A binder at this site has to cover greasy and aromatic side chains that sit among charges and exposed backbone. Covering the first kind of surface releases water, while covering the second costs hydrogen bonds that need replacing. How do we serve both? Our target is the protein-export chaperone SecB from Peptostreptococcus, and our binder is a helical miniprotein of 88 residues. Every structure and outcome here is a computed prediction, untested by experiment.

The target sequence is: MESNSILEFRDYKVKGVIFKINENYEGNSVDLDFRMRSRYRFLNDNMNEFLTELNVEIFSNAEEKNYPFTMNLVVEGFFKVNSNNENIINDMVTKNSISILFPYVRSLVSTYTSNSNVNTLILPPINVLKLVEEN

The starting binder is: NASKEEILDFVSDYVYFAEDLDKESALNLFLTATDAALKFFYKIFGKKVNKEDFVKAQGDVAKAAGLSDEAVKEVQEEAEEAVDEAEN

Here is the predicted structure of the unmutated complex.
């Protein structure tokens, strides 16, 4: 009875989490160094099932740059598109799927930093589609 | 159980993402987000979600994103059904 969404979220996977405190950190405060890249892979020839992967790097090279910690997080979503329209498929892949996954990223970052007894890092509400454009 | 604030904090990101989408894509975003949010709370966060709180949060964020009353109701109905299915 329920109408289907055009984009179905089928499953997720947290593919990796790396968190390492910089024990040599000296300082008071730092500006957030946050980078996110996305990539996708179609699972079938009709391009209606796909994976979107978000690779997040926070404070890369903390020891060299004097950041309080380094974190890398990889989250993957499995999606299906209920449309044959190429433009709709492209929008779902490049916009909606990334948007669906970002709150996972934000929540996991706050959880790991909080549990690690460093200052909890809460990523700001930002337009992630503009951030991902940088490669 | 996840608090009202935890639920709203998670789904509120979708308001910002909807700004760059047309209305059909924004509606789709909130419909898709229903399953994504529930899966996060149940599997990663390890907390159950109160149905009335979740339905209200999803409706509130859809309304804040500027969706029509009709679309907001559709989001609320999807949220209600999804929680019912997750509880089974």
């Amino acid at each position: 009875m329920e109408s289907n969404s055009i984009l179905e979220f089928r499953d997720y996977k947290v593919k990796g989490v790396i968190f390492k405190i910089n024990e040599n950190y000296e300082g008071n405060s730092v500006d957030l160094d946050f980078r996110m890249r996305s990539r996708y892979r179609f699972l079938n020839d009709n391009m209606n099932e796909f994976l979107t992967e978000l690779n997040v790097e926070i404070f890369s090279n903390a020891e060299e740059k004097n950041y309080p910690f380094t974190m890398n997080l990889v989250v993957e979503g499995f999606f299906k598109v209920n449309s044959n329209n190429e433009n709709i498929i492209n929008d779902m892949v490049t916009k909606n799927s990334i948007s669906i996954l970002f709150p996972y990223v934000r929540s996991l970052v706050s959880t790991y930093t909080s549990n690690s007894n460093v200052n909890t890092l809460i990523l700001p509400p930002i337009n992630v589609l503009k951030l991902v454009e940088e490669n | 159980n996840a608090s009202k604030e935890e639920i709203l904090d998670f789904v509120s990101d979708y308001v910002y993402f909807a700004e760059d989408l047309d209305k059909e894509s924004a509606l789709n975003l909130f419909l898709t987000a229903t399953d994504a949010a529930l899966k996060f709370f149940y599997k990663i966060f390890g907390k159950k979600v109160n149905k009335e709180d979740f339905v209200k949060a999803q409706g509130d964020v859809a309304k804040a994103a500027g969706l029509s009353d009709e679309a907001v109701k559709e989001v609320q109905e999807e949220a209600e059904e999804a929680v019912d299915e997750a509880e089974n």

The binder's first helix lies against the target's P103 and R106. Its second runs from the target's N-terminal loop along the strand bearing L7 and F9, and also meets I100 and Y104. We compare each mutant with the working design, the best we have at that moment.

We begin with S to E at binder position 25, where the serine's backbone hydrogen-bonds to the target's N96. After this substitution, the binder is predicted to bind much as before. The glutamate finds no lasting partner, and with the bond to N96 gone at no clear cost, that bond seems dispensable. We keep the serine.

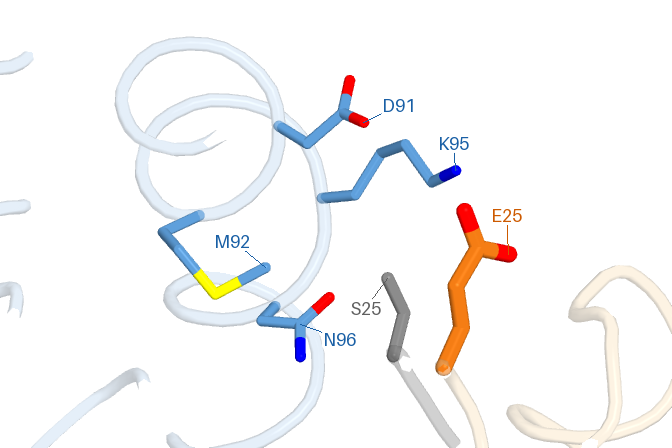
S to E at position 25 near the target's D91, M92, K95 and N96, with the old side chain gray, the new one orange and target residues blue. Here and below, any dashes link polar atoms that lie close in one sampled model; some don't hold up in repeat predictions, and the text doesn't count them.

Next is A to N at position 36, in the second helix. The alanine rests on the target's F9, and its backbone hydrogen-bonds to Y104. Bearing this substitution, the binder is predicted to bind much less strongly. No reliable bound arrangement emerges, so we can only infer that the amide is too bulky for this spot.

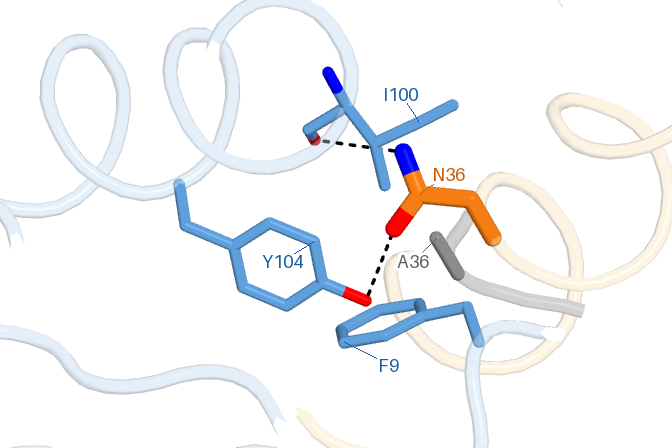
A to N at position 36, with the target's F9, I100 and Y104.

Now take F to I at position 10 together with Y to N at position 14, both in the first helix. F10 lies against the target's P103 and Y104, while Y14 covers I100 and P103 and hydrogen-bonds to the backbone of I100. The predicted call: far worse. The binder has no convincing placement. Aromatic rings stack well on proline, and removing them probably strips the cover from this patch, though we cannot apportion the blame.

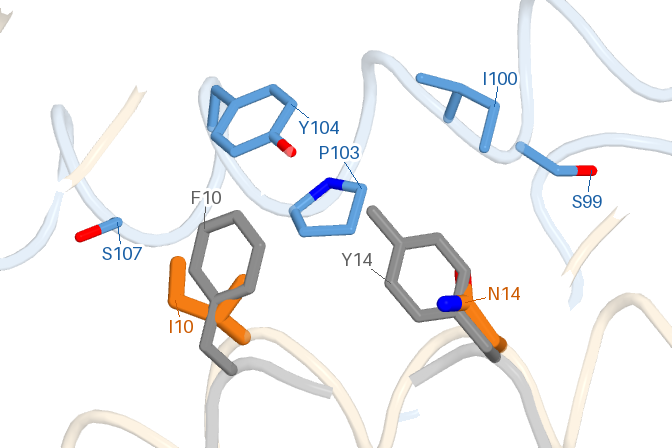
F to I at position 10 and Y to N at position 14, with the target's I100, P103 and Y104.

Consider T to M at position 32. This threonine hydrogen-bonds to the backbone of the target's L7 and nestles among L7, F9 and I100. Against the working design, the mutant is predicted to be much weaker. Its position on the target becomes uncertain. Threonine offers a hydroxyl and a methyl in very little space, whereas methionine lacks the hydroxyl and may simply be too long.

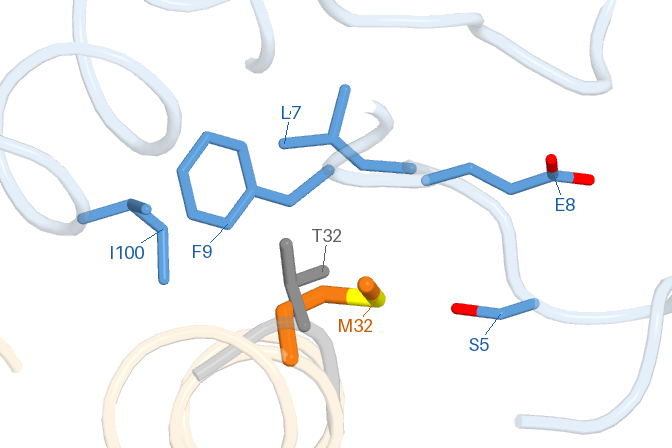
T to M at position 32, with the target's L7, F9 and I100.

The next mutant pairs D to P at position 9 with L to A at position 21. D9 makes a salt bridge and a backbone hydrogen bond with the target's R106, and L21, in a loop, leans on K95. After these substitutions, the binder is predicted to bind more loosely. Neither new residue holds on to the target, and a new salt bridge from binder K43 to target D11 does not make up for it. Either loss could be responsible, as could proline's strain on the helix.

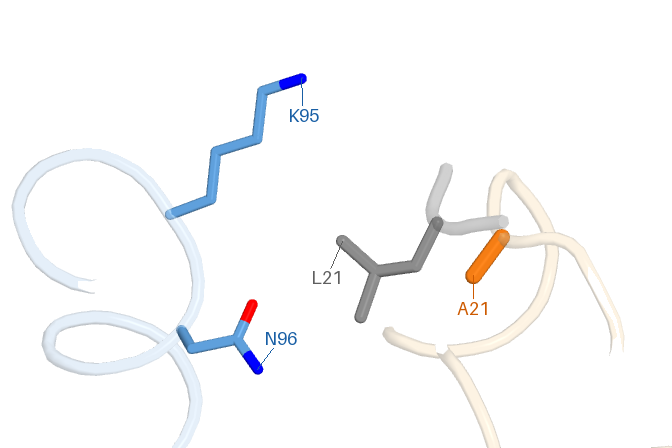
L to A at position 21, with the target's K95 and N96.

Now we try D to P at position 13, where the aspartate touches the target's P103 and forms a salt bridge with R106. With this substitution, the binder is expected to bind less strongly. Proline meets R106 and P125 but cannot pair charges. The missing salt bridge may matter, at least in this version of the binder.

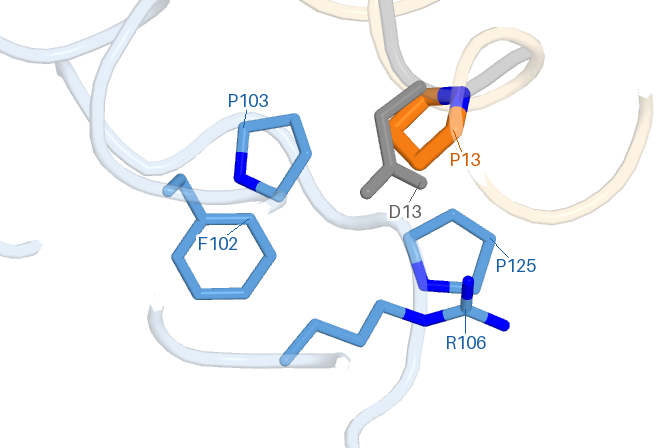
D to P at position 13, with the target's F102, P103, R106 and P125.

One turn along comes Y to D at position 16, where the tyrosine lies on the target's P125. The predicted call: better. The aspartate only grazes P125, while the binder's D13 now also presses against R106. Perhaps removing the ring lets the helix settle, or extra negative charge suits the arginine's neighborhood, but the contacts do not decide it. This mutant becomes the working design.

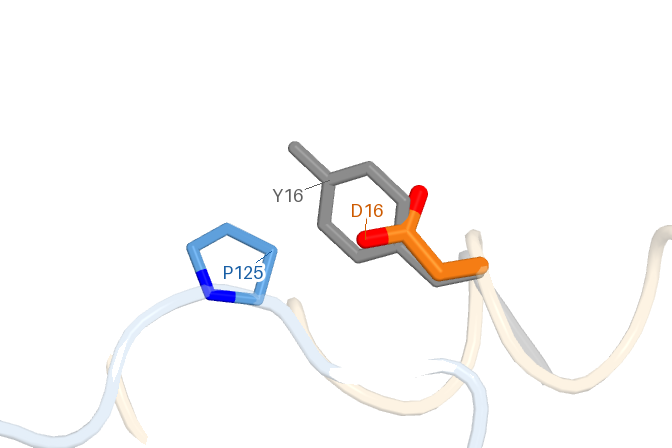
Y to D at position 16, with the target's P125.

We turn to D to S at position 22, a loop aspartate close to the like charge of the target's D91. Compared with the working design, predicted binding is equivalent. Serine makes no persistent contact. The repulsion was probably mild, with water screening the charges, and D22 stays.

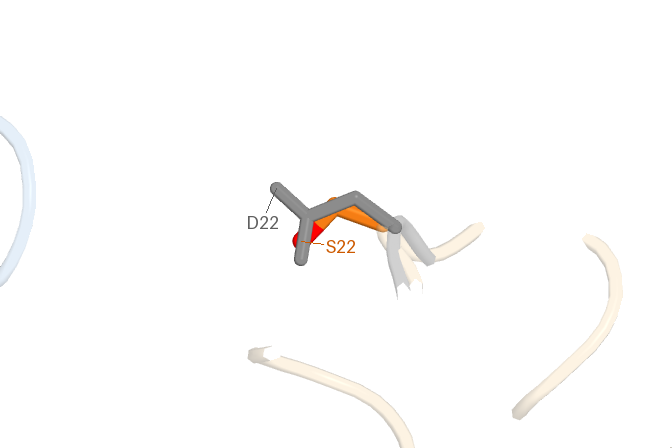
D to S at position 22, with no target residue near enough to draw.

Back to the alanine beside the target's F9 and Y104, this time with A to V at position 36. After this substitution, the binder is expected to bind far more loosely. Valine reaches F9, I100 and Y104, yet the binder's L21 leaves K95 and its N28 loses a hydrogen bond to the backbone of L7. Even a modest, nonpolar increase in size seems to disturb how the helix sits.

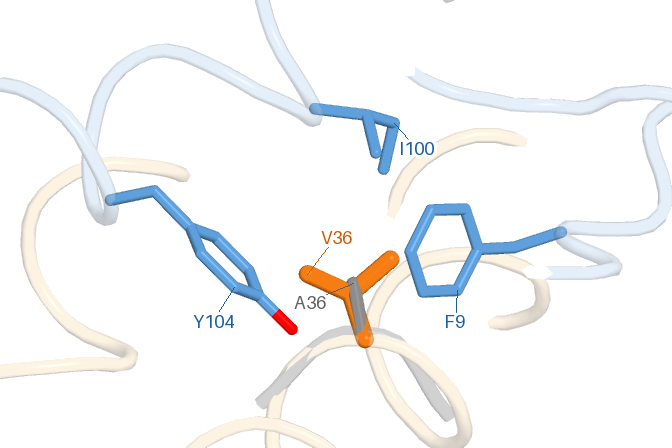
A to V at position 36, with the target's F9, I100 and Y104.

Next is L to D at position 31, where leucine touches S5 in the target's N-terminal loop. Bearing this substitution, the binder is predicted to bind with about the same strength. Aspartate still touches S5, although some contacts lapse elsewhere, including binder D20's hydrogen bond to N127. This spot may be exposed enough to accept a charge. We retain leucine.

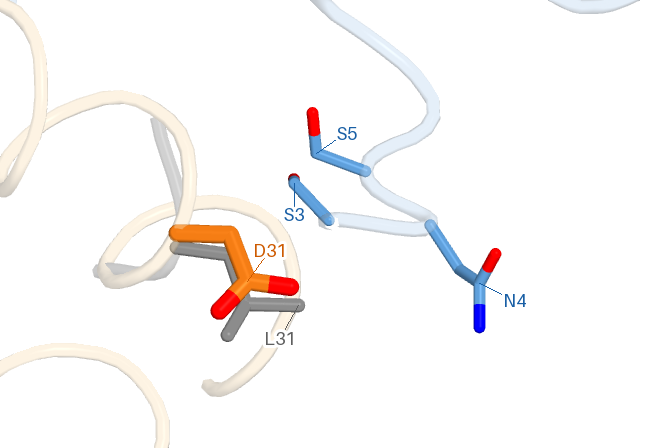
L to D at position 31, with the target's S3, N4 and S5.

In the fourth helix, we combine E to D at position 74 with E to R at position 77. E74 hydrogen-bonds to the target's S3 and sits near the like charge of E2, while E77 has no regular partner. The predicted call: no real difference. Neither replacement engages the target, which suggests that these positions contribute little, and neither is kept.

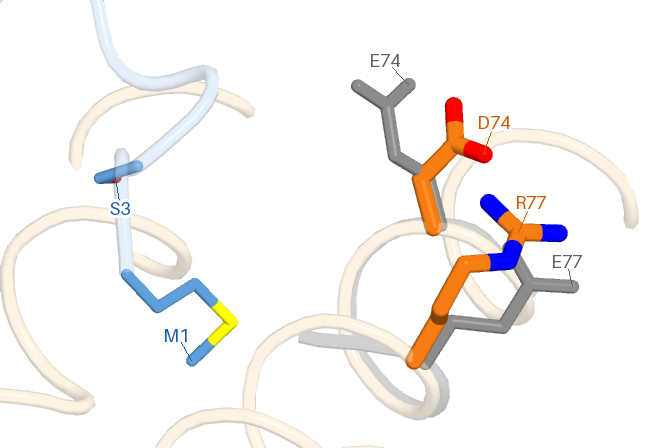
E to D at position 74 and E to R at position 77, with the target's M1 and S3.

Now come K to A at position 39 and K to I at position 43, in the second helix. K39 lies across the target's F9, D11 and Y12, and K43 touches Y12. Relative to the working design, predicted binding is weaker. Isoleucine still meets Y12, but alanine merely brushes F9 and Y104. Lost packing at 39 is a plausible cause, though the pair also removes positive charge near D11.

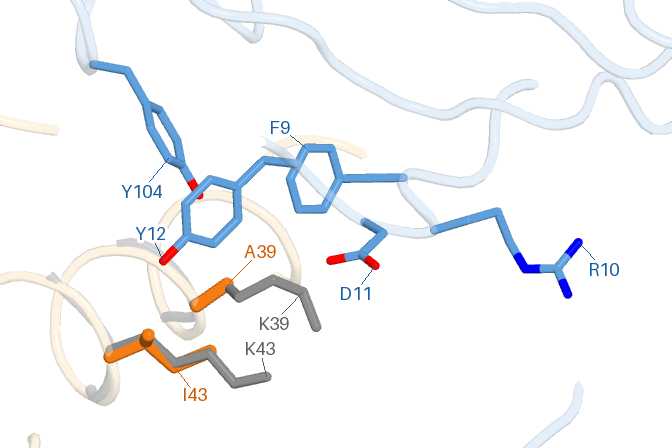
K to A at position 39 and K to I at position 43, with the target's F9, D11, Y12 and Y104.

The next mutant has N to D at position 28 and K to F at position 39. N28 rests on the target's S5 and I6 and hydrogen-bonds to the backbone of I6 and L7, and K39 again spans F9, D11 and Y12. After these substitutions, the binder is predicted to bind more tightly. Aspartate preserves the asparagine's contacts, and phenylalanine lies against F9, D11 and Y104. A carboxylate is a good acceptor for backbone NH groups, and a ring suits aromatic neighbors, so either may help. Both go into the working design.

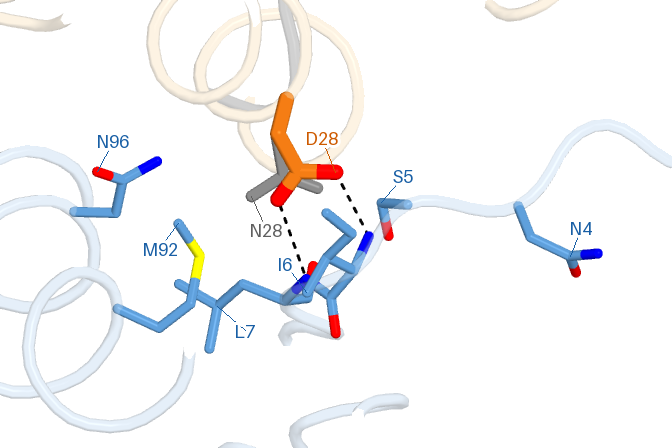
N to D at position 28, with the target's S5, I6, L7 and N96.

We revisit the leucine touching the target's S5, with L to K at position 31. The binder is expected to bind with essentially unchanged strength. Lysine touches both N4 and S5. Since either charge is tolerated, this position probably faces mostly water. Leucine again stays.

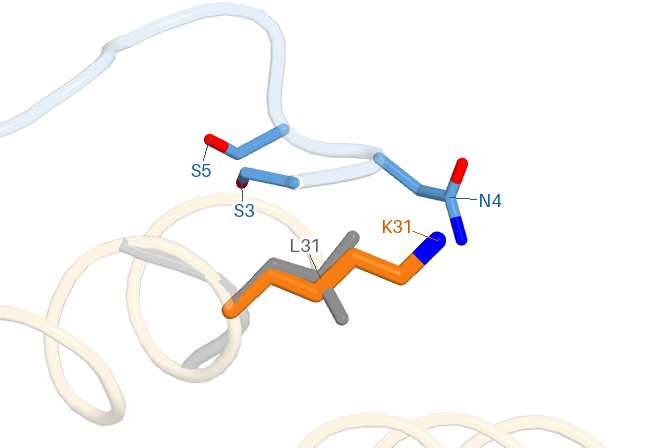
L to K at position 31, with the target's S3, N4 and S5.

What about A to W at position 36, where alanine still sits by the target's F9 and Y104? The predicted call: far worse. Tryptophan reaches F9, Y12, I100 and Y104 and hydrogen-bonds to the backbone of I100, but the binder's F10 loses Y104 and its T32 loses F9. Asparagine, valine and tryptophan differ in chemistry and all exceed alanine in size, so crowding is the likeliest explanation.

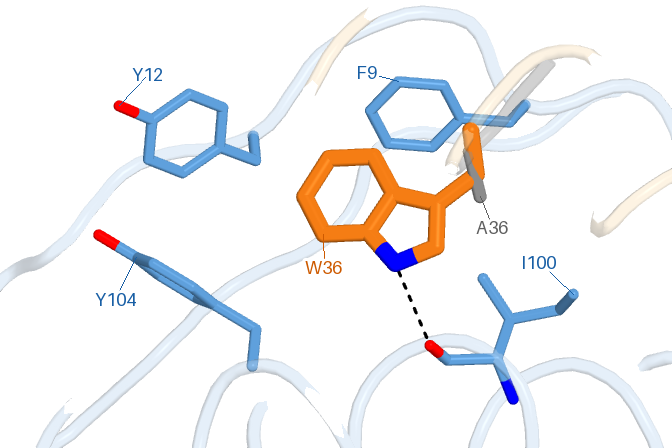
A to W at position 36, with the target's F9, Y12, I100 and Y104.

We repeat D to P at position 13 in the present background, where the aspartate touches the target's F102 and P103 and pairs with R106. Against the working design, predicted binding is equivalent. Proline rests on R106, and the binder's D9 picks up a salt bridge with that arginine. The same substitution was costly earlier, so the intervening changes may have made D13 easier to spare. We keep the aspartate.

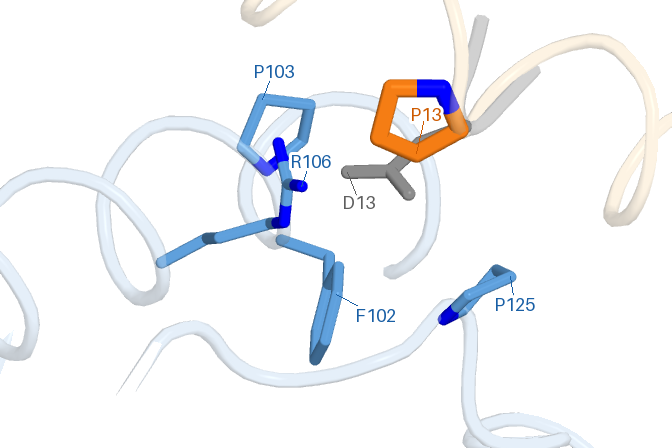
D to P at position 13, with the target's F102, P103, R106 and P125.

Next is L to K at position 29, in the second helix, where leucine fits against the target's N96 and I100. After this substitution, the binder is expected to bind far more loosely. No dependable complex is predicted. Presumably lysine would have to bury its charge beside I100, giving up water with no acid to compensate.

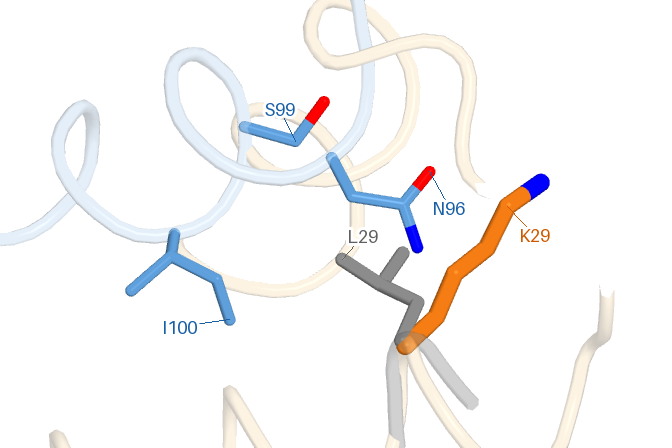
L to K at position 29, overlaid on the earlier design's pose, with the target's N96, S99 and I100.

Now we pair V to L at position 11 with F to H at position 40. V11 has no stable contact with the target, while F40 lies on Y104 and S107 and hydrogen-bonds to Y104 through its backbone. Bearing these substitutions, the binder is predicted to bind about as strongly. Leucine stays clear of the target, and histidine still covers Y104, so a smaller, more polar ring may suffice. Neither is carried forward.

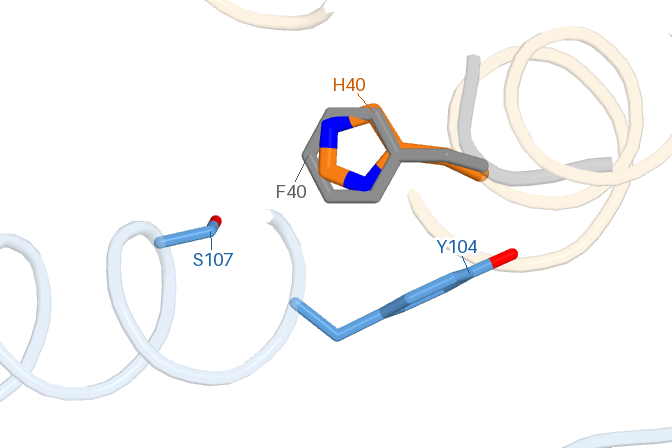
F to H at position 40, with the target's Y104 and S107.

The best design overall therefore carries Y to D at position 16, N to D at position 28 and K to F at position 39. It is predicted to bind far better than the starting binder, with a confidently modelled interface.

Its sequence is: NASKEEILDFVSDYVDFAEDLDKESALDLFLTATDAALFFFYKIFGKKVNKEDFVKAQGDVAKAAGLSDEAVKEVQEEAEEAVDEAEN

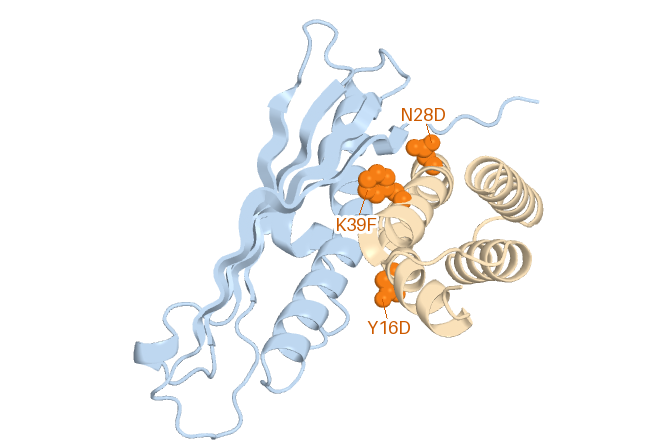
The final complex, with the target pale blue, the binder pale orange and side chains that differ from the start as orange spheres.

So what does this target want? The predictions favor a close, largely nonpolar fit over its F9, I100, P103 and Y104. On the binder, that means leucine at 29, threonine at 32 to reach the backbone of L7, alanine at 36, and rings at 10 and 14, which were tested only as a pair. Around that core, they favor aspartate over tyrosine at 16, aspartate at 28 together with phenylalanine at 39, and probably an acid within reach of the target's R106. Binder positions 22, 25, 31, 74 and 77 look permissive. The things to avoid are a positive charge at 29, a long side chain without a hydroxyl at 32, and extra bulk at 36, however much new contact it seems to offer.